# Mutating a minibinder against a DUF3703 protein

The target was a DUF3703 domain-containing protein from Gammaproteobacteria.

Target sequence: MSKFAKRIAPYVKSELEKADQLQKSGDYALAFTHLENAHVLGQAATYWHVKVHILMLRWGIKKNDRHEIFGQLIRIIGAAALTAIKGVPTGNTGGSNVSPIAVMPIKPEHEAIITMLKDKH

Starting binder: DIIKDLEKFIEEKEKQHKDMKDNPDEFYKDPDGNITPESMKLYIAALFIFRVQIDFLEALLKFLKKEAQ

Here is the predicted structure of the unmutated complex.
Amino acid sequence: MSKFAKRIAPYVKSELEKADQLQKSGDYALAFTHLENAHVLGQAATYWHVKVHILMLRWGIKKNDRHEIFGQLIRIIGAAALTAIKGVPTGNTGGSNVSPIAVMPIKPEHEAIITMLKDKH
Amino acid sequence: DIIKDLEKFIEEKEKQHKDMKDNPDEFYKDPDGNITPESMKLYIAALFIFRVQIDFLEALLKFLKKEAQ
């Protein structure tokens, strides 16, 4: 795992834990919002990028959302390939309704975290 | 019907792929909004990966149709 992947891990894990708790309590919509946050934070690190899409796939399966299931299957392929060549679009939330190359506005709190951790040695 | 849902999803992705292929000016840009040799290489790679993704879905569709026989 890269230095950035280790440094961003607490922030990504925090969003993933919130998503897991909300999904278990039945709040699928809010759970997915936290998966989207995790995607924005972690997409520059191959490990987290692929893991978030796997969890989005699990979300789609449990929700019986076939569009999300199909979208996440191909996004796992894209995460593995495009992250390795550093072709990830800033701010992309990762859902099947979002173009995989769409650059999107980052929440200021996420931008601050990402910028701080990328500059650190 | 999972087969019909997958066929519709593949059709959607084929249209998106064609749009990406036909409109390179919309998709060549780097994060700063510039078209560079590097952003063109990323576009070509992304277009190729999109083709691979669609091919995967077509293979999945073929498998599901065979299981339905």
């Amino acid at each position: 795992m890269s230095k950035f992947a280790k440094r961003i891990a607490p922030y990504v894990k925090s969003e993933l834990e919130k998503a897991d708790q909300l999904q278990k309590s039945g709040d699928y919509a809010l759970a997915f919002t936290h998966l989207e946050n995790a995607h924005v934070l972690g997409q520059a690190a191959t490990y987290w990028h692929v893991k978030v899409h796997i969890l989005m796939l699990r979300w789609g399966i449990k929700k019986n959302d076939r569009h999300e299931i199909f979208g996440q299957l191909i996004r796992i392929i894209g995460a593995a390939a495009l992250t390795a060549i550093k072709g990830v679009p800033t701010g992309n939330t990762g859902g099947s309704n979002v173009s995989p190359i769409a650059v999107m506005p980052i929440k200021p709190e996420h931008e601050a975290i990402i910028t701080m951790l990328k500059d650190k040695h | 019907d999972i087969i019909k849902d997958l066929e519709k999803f593949i059709e959607e992705k084929e249209k998106q792929h064609k749009d990406m292929k036909d409109n390179p000016d919309e998709f060549y840009k780097d994060p700063d909004g510039n078209i560079t040799p590097e952003s063109m290489k990323l576009y070509i790679a992304a277009l190729f990966i999109f083709r691979v993704q669609i091919d995967f879905l077509e293979a999945l569709l073929k498998f599901l149709k065979k299981e339905a026989q």

Nothing was measured in a lab; all structures and effects on binding are a model's predictions.

## Tryptophan in place of Ala46

Tryptophan in place of Ala46, on the binder's third helix, ranked higher than the start. Alanine had only grazed the target's Leu82 and Ile101. The indole packed against both, reached Pro100 and hydrogen-bonded to the Gly87 backbone, apparently filling vacant space. Binder Phe50 also gained contact with target Pro100. This variant became the running best.

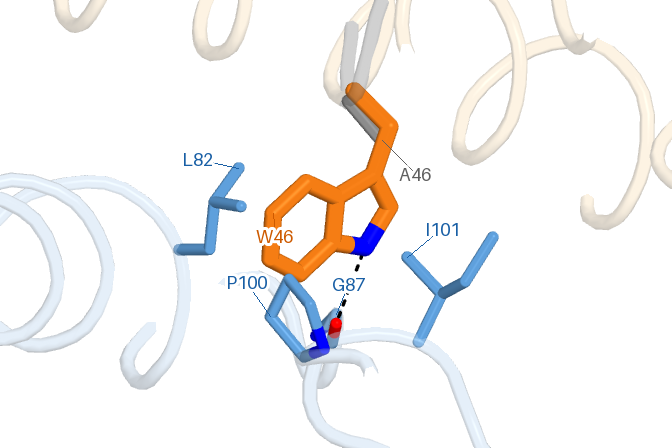
Tryptophan (orange) in place of Ala46 (gray), with target Leu82, Gly87, Pro100 and Ile101 (blue). These views use one predicted model apiece and draw its polar contacts as dashes; a bond that most other predictions lack is treated as absent in the text.

## Arginine in place of Leu6

Arginine in place of Leu6, on the binder's first helix, was predicted to be very damaging. Leucine had rested against target Phe70, and the variant could not be placed reliably. A charged group probably suited that aromatic surface poorly.

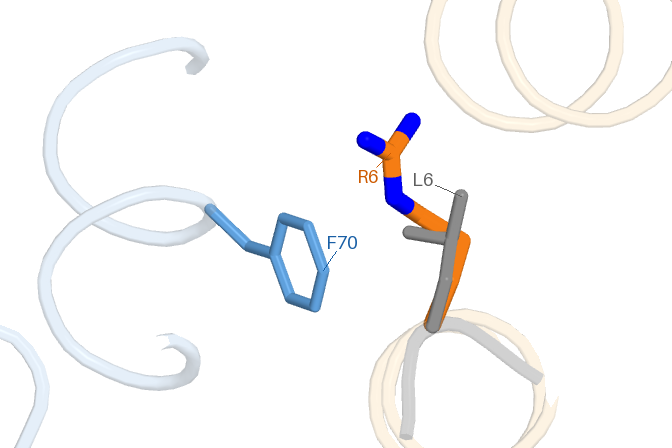
Arginine in place of Leu6, beside target Phe70.

## Asparagine in place of Phe9

With asparagine in place of Phe9, a helical turn away, the binder ranked far lower. The ring had spanned target His67, Phe70, Gly71 and Ile74, a patch that a small polar amide presumably could not cover. No dependable binding arrangement emerged.

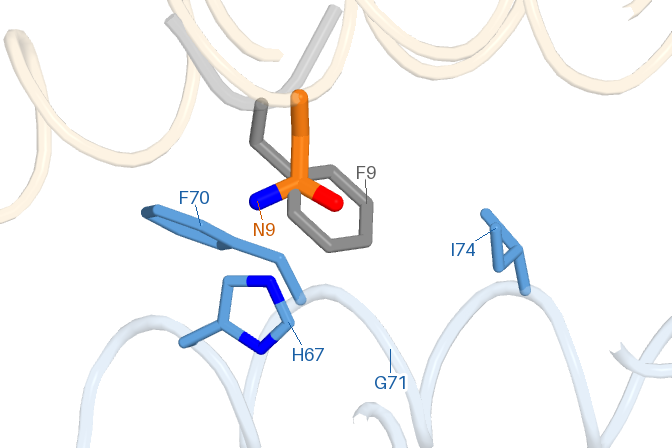
Asparagine in place of Phe9, with target His67, Phe70, Gly71 and Ile74.

## Arginine in place of Glu38

Arginine in place of Glu38, in a binder loop, was computed to be favorable. Glutamate had merely brushed target Ile85, whereas arginine, longer and able to donate hydrogen bonds, engaged the backbone of target Ile101. That may have outweighed binder Phe27 losing its packing on the same residue. Arg38 joined Trp46 in the running best.

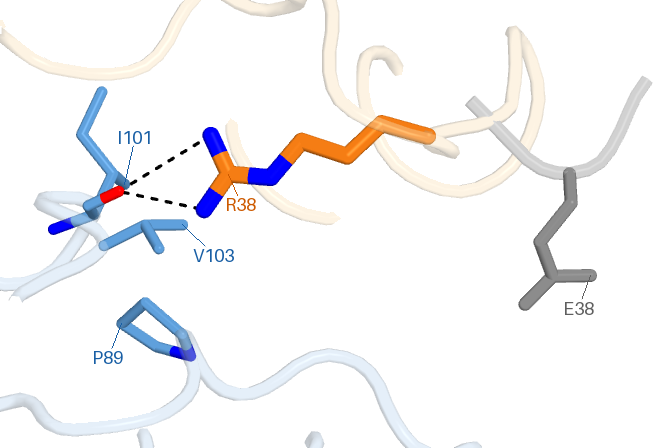
Arginine in place of Glu38, with target Pro89, Ile101 and Val103.

## Phenylalanine in place of Trp46

Phenylalanine in place of Trp46 made a poorer predicted binder. The smaller ring still met target Leu82 and Ile101, but lost Pro100 and had no NH to offer the Gly87 backbone. Aromatic character alone seemed insufficient.

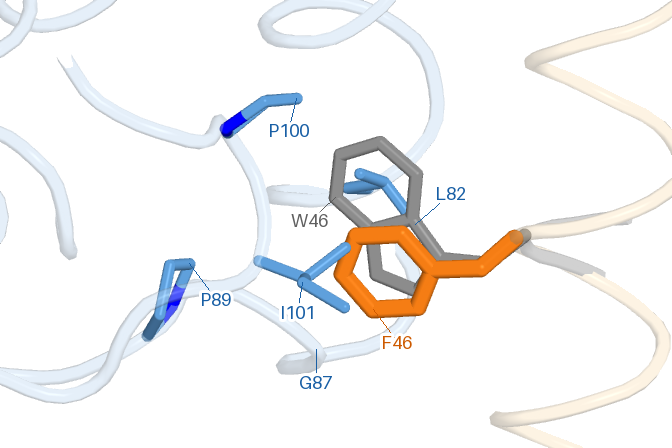
Phenylalanine in place of Trp46, with target Leu82, Gly87, Pro100 and Ile101.

## Phenylalanine in place of Lys41

On the binder's third helix, phenylalanine in place of Lys41 ranked lower. Lysine had lacked a steady partner, while the ring packed against target Ile85, and binder Phe27 regained target Ile101. However, binder Arg38 traded its bond to target Ile101 for the Ile85 and Lys86 backbones, possibly a costly exchange.

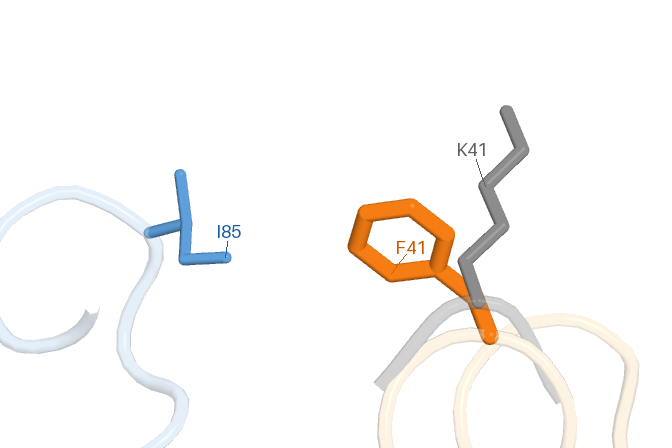
Phenylalanine in place of Lys41, beside target Ile85.

## Phenylalanine in place of Lys41, isoleucine in place of Val52

Pairing phenylalanine in place of Lys41 with isoleucine in place of Val52, farther along that binder helix, was computed to be unfavorable. Phe41 again met target Ile85, and binder Arg38 switched partners as before. Isoleucine, like valine, hardly reached target Ile77 and offered no evident compensation.

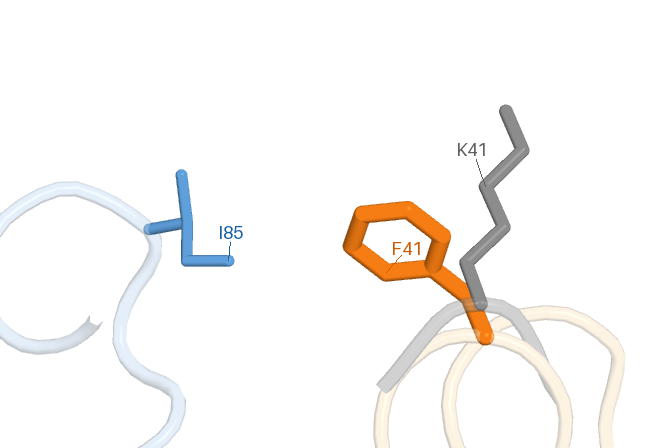
Phenylalanine in place of Lys41 in the paired variant, beside target Ile85.

## Phenylalanine in place of Leu42, arginine in place of Ile49

A variant with phenylalanine in place of Leu42 and arginine in place of Ile49 was expected to be a much weaker binder. On the third helix, leucine had covered target Gly87, and isoleucine target Ala81 and Leu82. The new complex was uncertain; crowding, a charge against nonpolar residues, or both could have been responsible.

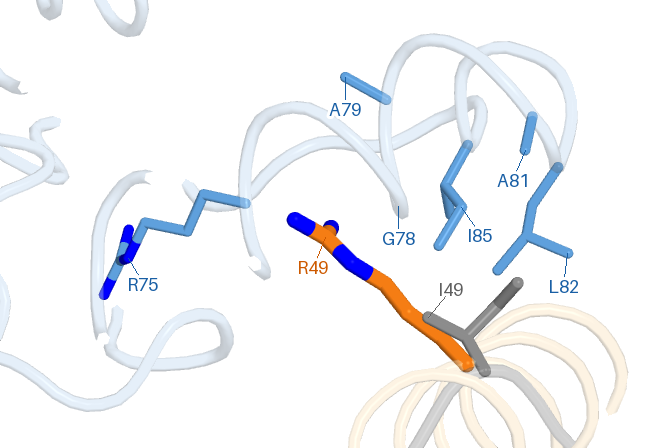
Arginine in place of Ile49, with target Gly78, Ala81 and Leu82.

## Lysine in place of Leu6, leucine in place of Val52

Lysine in place of Leu6 plus leucine in place of Val52 ranked far lower, and the binder's placement was unresolved. Valine had only skimmed target Ile77. Charge facing target Phe70 was the likelier problem, echoing the arginine result, though neither mutation was tested alone.

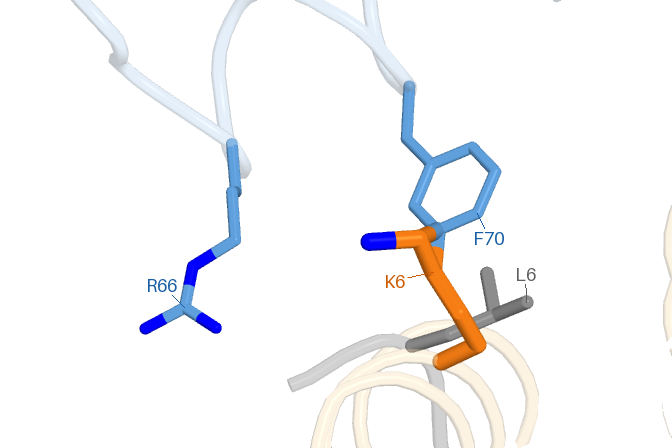
Lysine in place of Leu6, with target Arg66 and Phe70.

## Leucine in place of Trp46

Leucine in place of Trp46 gave a much poorer predicted binder. It kept target Leu82 and Ile101 but gave up Pro100 and the Gly87 hydrogen bond. The binder's Arg38 and Phe50 also lost their respective links to target Ile101 and Pro100, suggesting that tryptophan helped seat its neighbors.

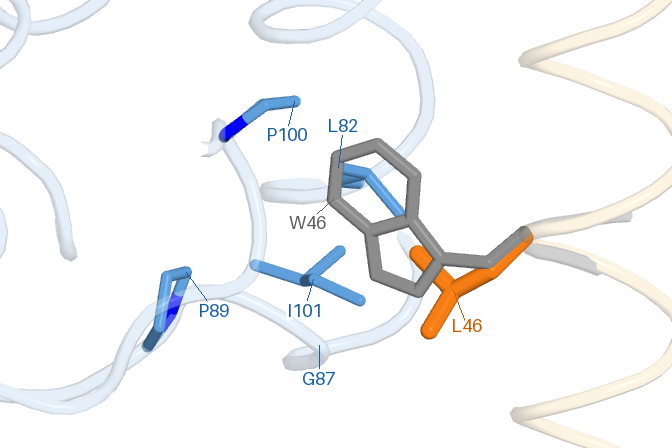
Leucine in place of Trp46, with target Leu82, Gly87, Pro100 and Ile101.

## Arginine in place of Trp46

Arginine in place of the binder's Trp46 was computed to be strongly unfavorable. It contacted target Gly87 and preserved that backbone bond, but shed the packing on Leu82, Pro100 and Ile101. Binder Arg38, Leu42 and Phe50 lost contacts too, although Phe27 regained target Ile101. A hydrogen bond apparently could not replace the indole's broad face.

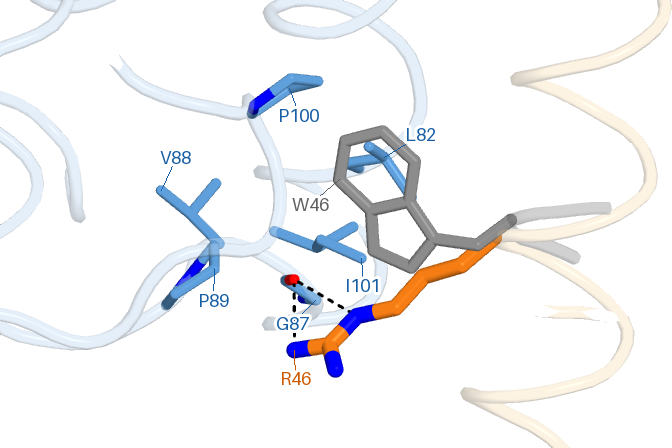
Arginine in place of Trp46, with target Leu82, Gly87, Pro100 and Ile101.

## Leucine in place of Gln53

Leucine in place of Gln53, on the binder's third helix, was predicted to be severely damaging. Glutamine had lain against target Ile74 and Ile77 while hydrogen-bonding to the Ile74 backbone. Leucine's side chain cannot form that bond, which may explain why no convincing complex appeared despite the greasy surroundings.

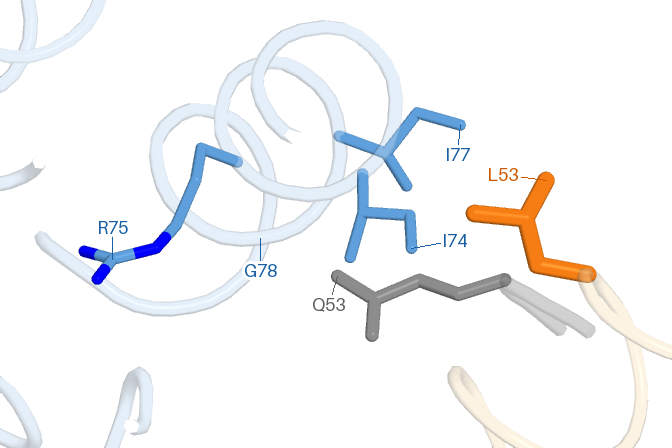
Leucine in place of Gln53, with target Ile74, Arg75, Ile77 and Gly78.

## Arginine in place of Lys13, lysine in place of Leu42

With arginine in place of Lys13 and lysine in place of Leu42, the binder ranked far lower. Arg13, on its first helix, kept target Ile74, while its Lys42 kept target Gly87 and added a bond to the Lys86 backbone. At target Ile101, binder Phe27 returned and the Arg38 bond vanished. These changes did not clearly explain so large a drop.

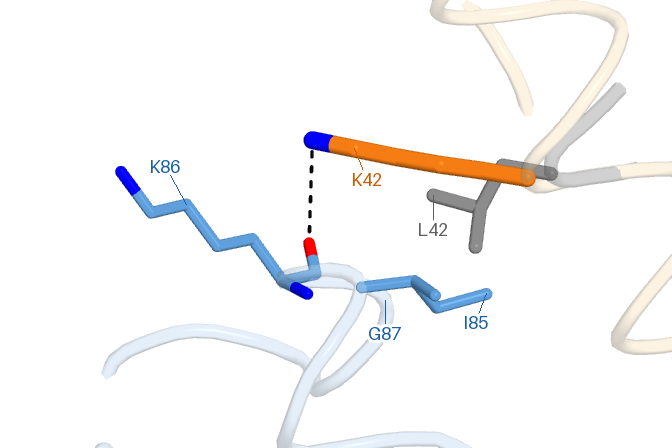
Lysine in place of Leu42, with target Ile85, Lys86 and Gly87.

## Leucine in place of Trp46, isoleucine in place of Gln53

Leucine in place of Trp46 together with isoleucine in place of Gln53 was expected to yield a far weaker binder. No trustworthy arrangement was found. Neither side chain could supply the former bonds to target Gly87 and Ile74, and Leu46 alone had already ranked far lower.

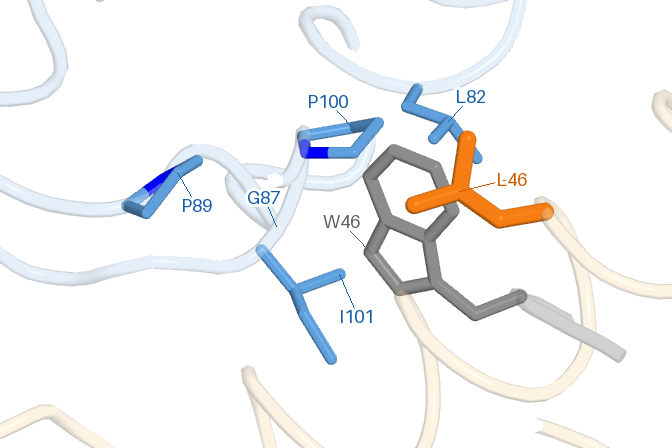
Leucine in place of Trp46 in the paired variant, with target Leu82, Gly87, Pro100 and Ile101.

## Leucine in place of Gln16, arginine in place of Trp46

Combining leucine in place of Gln16 with arginine in place of Trp46 was predicted to be highly damaging, and left the binder's position uncertain. The first-helix glutamine had scarcely touched target Pro100. Losing tryptophan could account for the result, so the leucine's effect remained unknown.

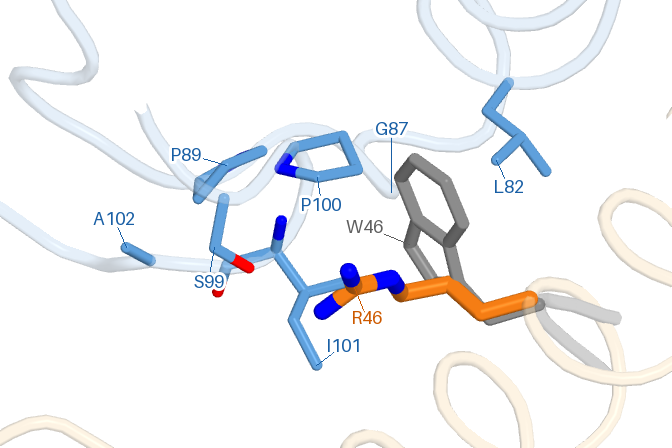
Arginine in place of Trp46 in the paired variant, with target Leu82, Gly87, Pro100 and Ile101.

## Isoleucine in place of Leu42 and Val52

Isoleucine in place of both Leu42 and Val52 made a better predicted binder. Ile42 retained target Gly87 and added Ile85, while binder Ile52 still only grazed target Ile77. The binder's Phe27 regained target Ile101, and its Arg38 picked up target Val103. Different branching at position 42 plausibly improved the fit, but neither mutation was isolated. Both entered the running best.

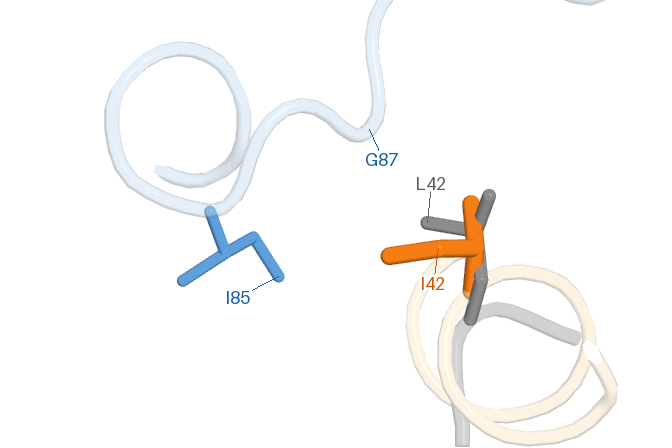
Isoleucine in place of Leu42, with target Ile85 and Gly87.

## Glutamate in place of Pro31

Glutamate in place of Pro31, in a binder loop, was predicted to be tolerated, ranking about the same. Proline had brushed target Val103, and glutamate lightly touched both Val103 and Met104. Binder Asp30 gained packing on target Val103, but this edge seemed to matter little. The mutation was not kept.

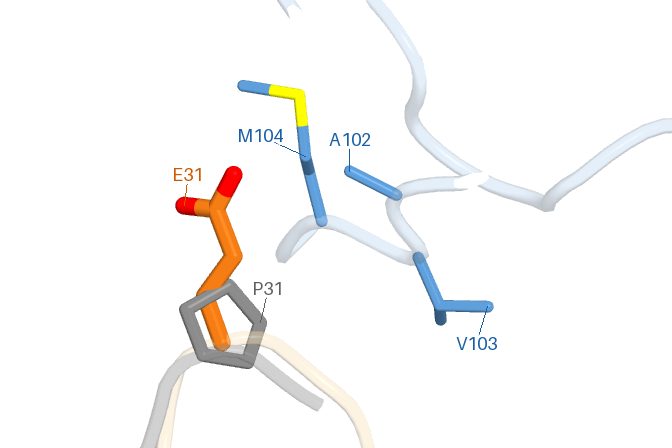
Glutamate in place of Pro31, with target Ala102, Val103 and Met104.

## The resulting design and what the target wants

The overall best carried Arg38, Ile42, Trp46 and Ile52. It ranked far higher than the start, with a confidently predicted interface.

Final binder: DIIKDLEKFIEEKEKQHKDMKDNPDEFYKDPDGNITPRSMKIYIAWLFIFRIQIDFLEALLKFLKKEAQ

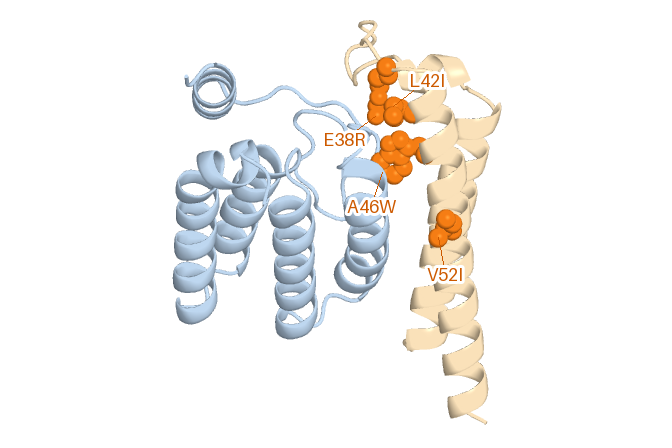
The final complex, with the target pale blue, the binder pale orange and the mutated side chains as orange spheres.

Along the target's helical surface, the predictions favored keeping hydrophobic cover: binder Leu6 on target Phe70, and the ring of binder Phe9 across target His67, Phe70, Gly71 and Ile74. Binder Ile49 covered target Ala81 and Leu82, though it was changed only in a pair. Position 53 favored glutamine, which combined packing with a backbone hydrogen bond. The binder's Asp5 salt bridge to target Arg66 and its Glu12 hydrogen bond to target His67 persisted but were never probed.

Facing the target's loops, the predictions favored tryptophan at binder position 46, the only residue tried there that joined broad nonpolar packing to a bond with target Gly87. They also favored arginine at 38, reaching the target's Ile101 backbone, and isoleucine at 42, introduced alongside Ile52.

They argued against positive charge at binder position 6, a small polar residue at 9, smaller or charged residues at 46, a purely aliphatic residue at 53, and phenylalanine at 41, where added contact still gave a poorer predicted binder.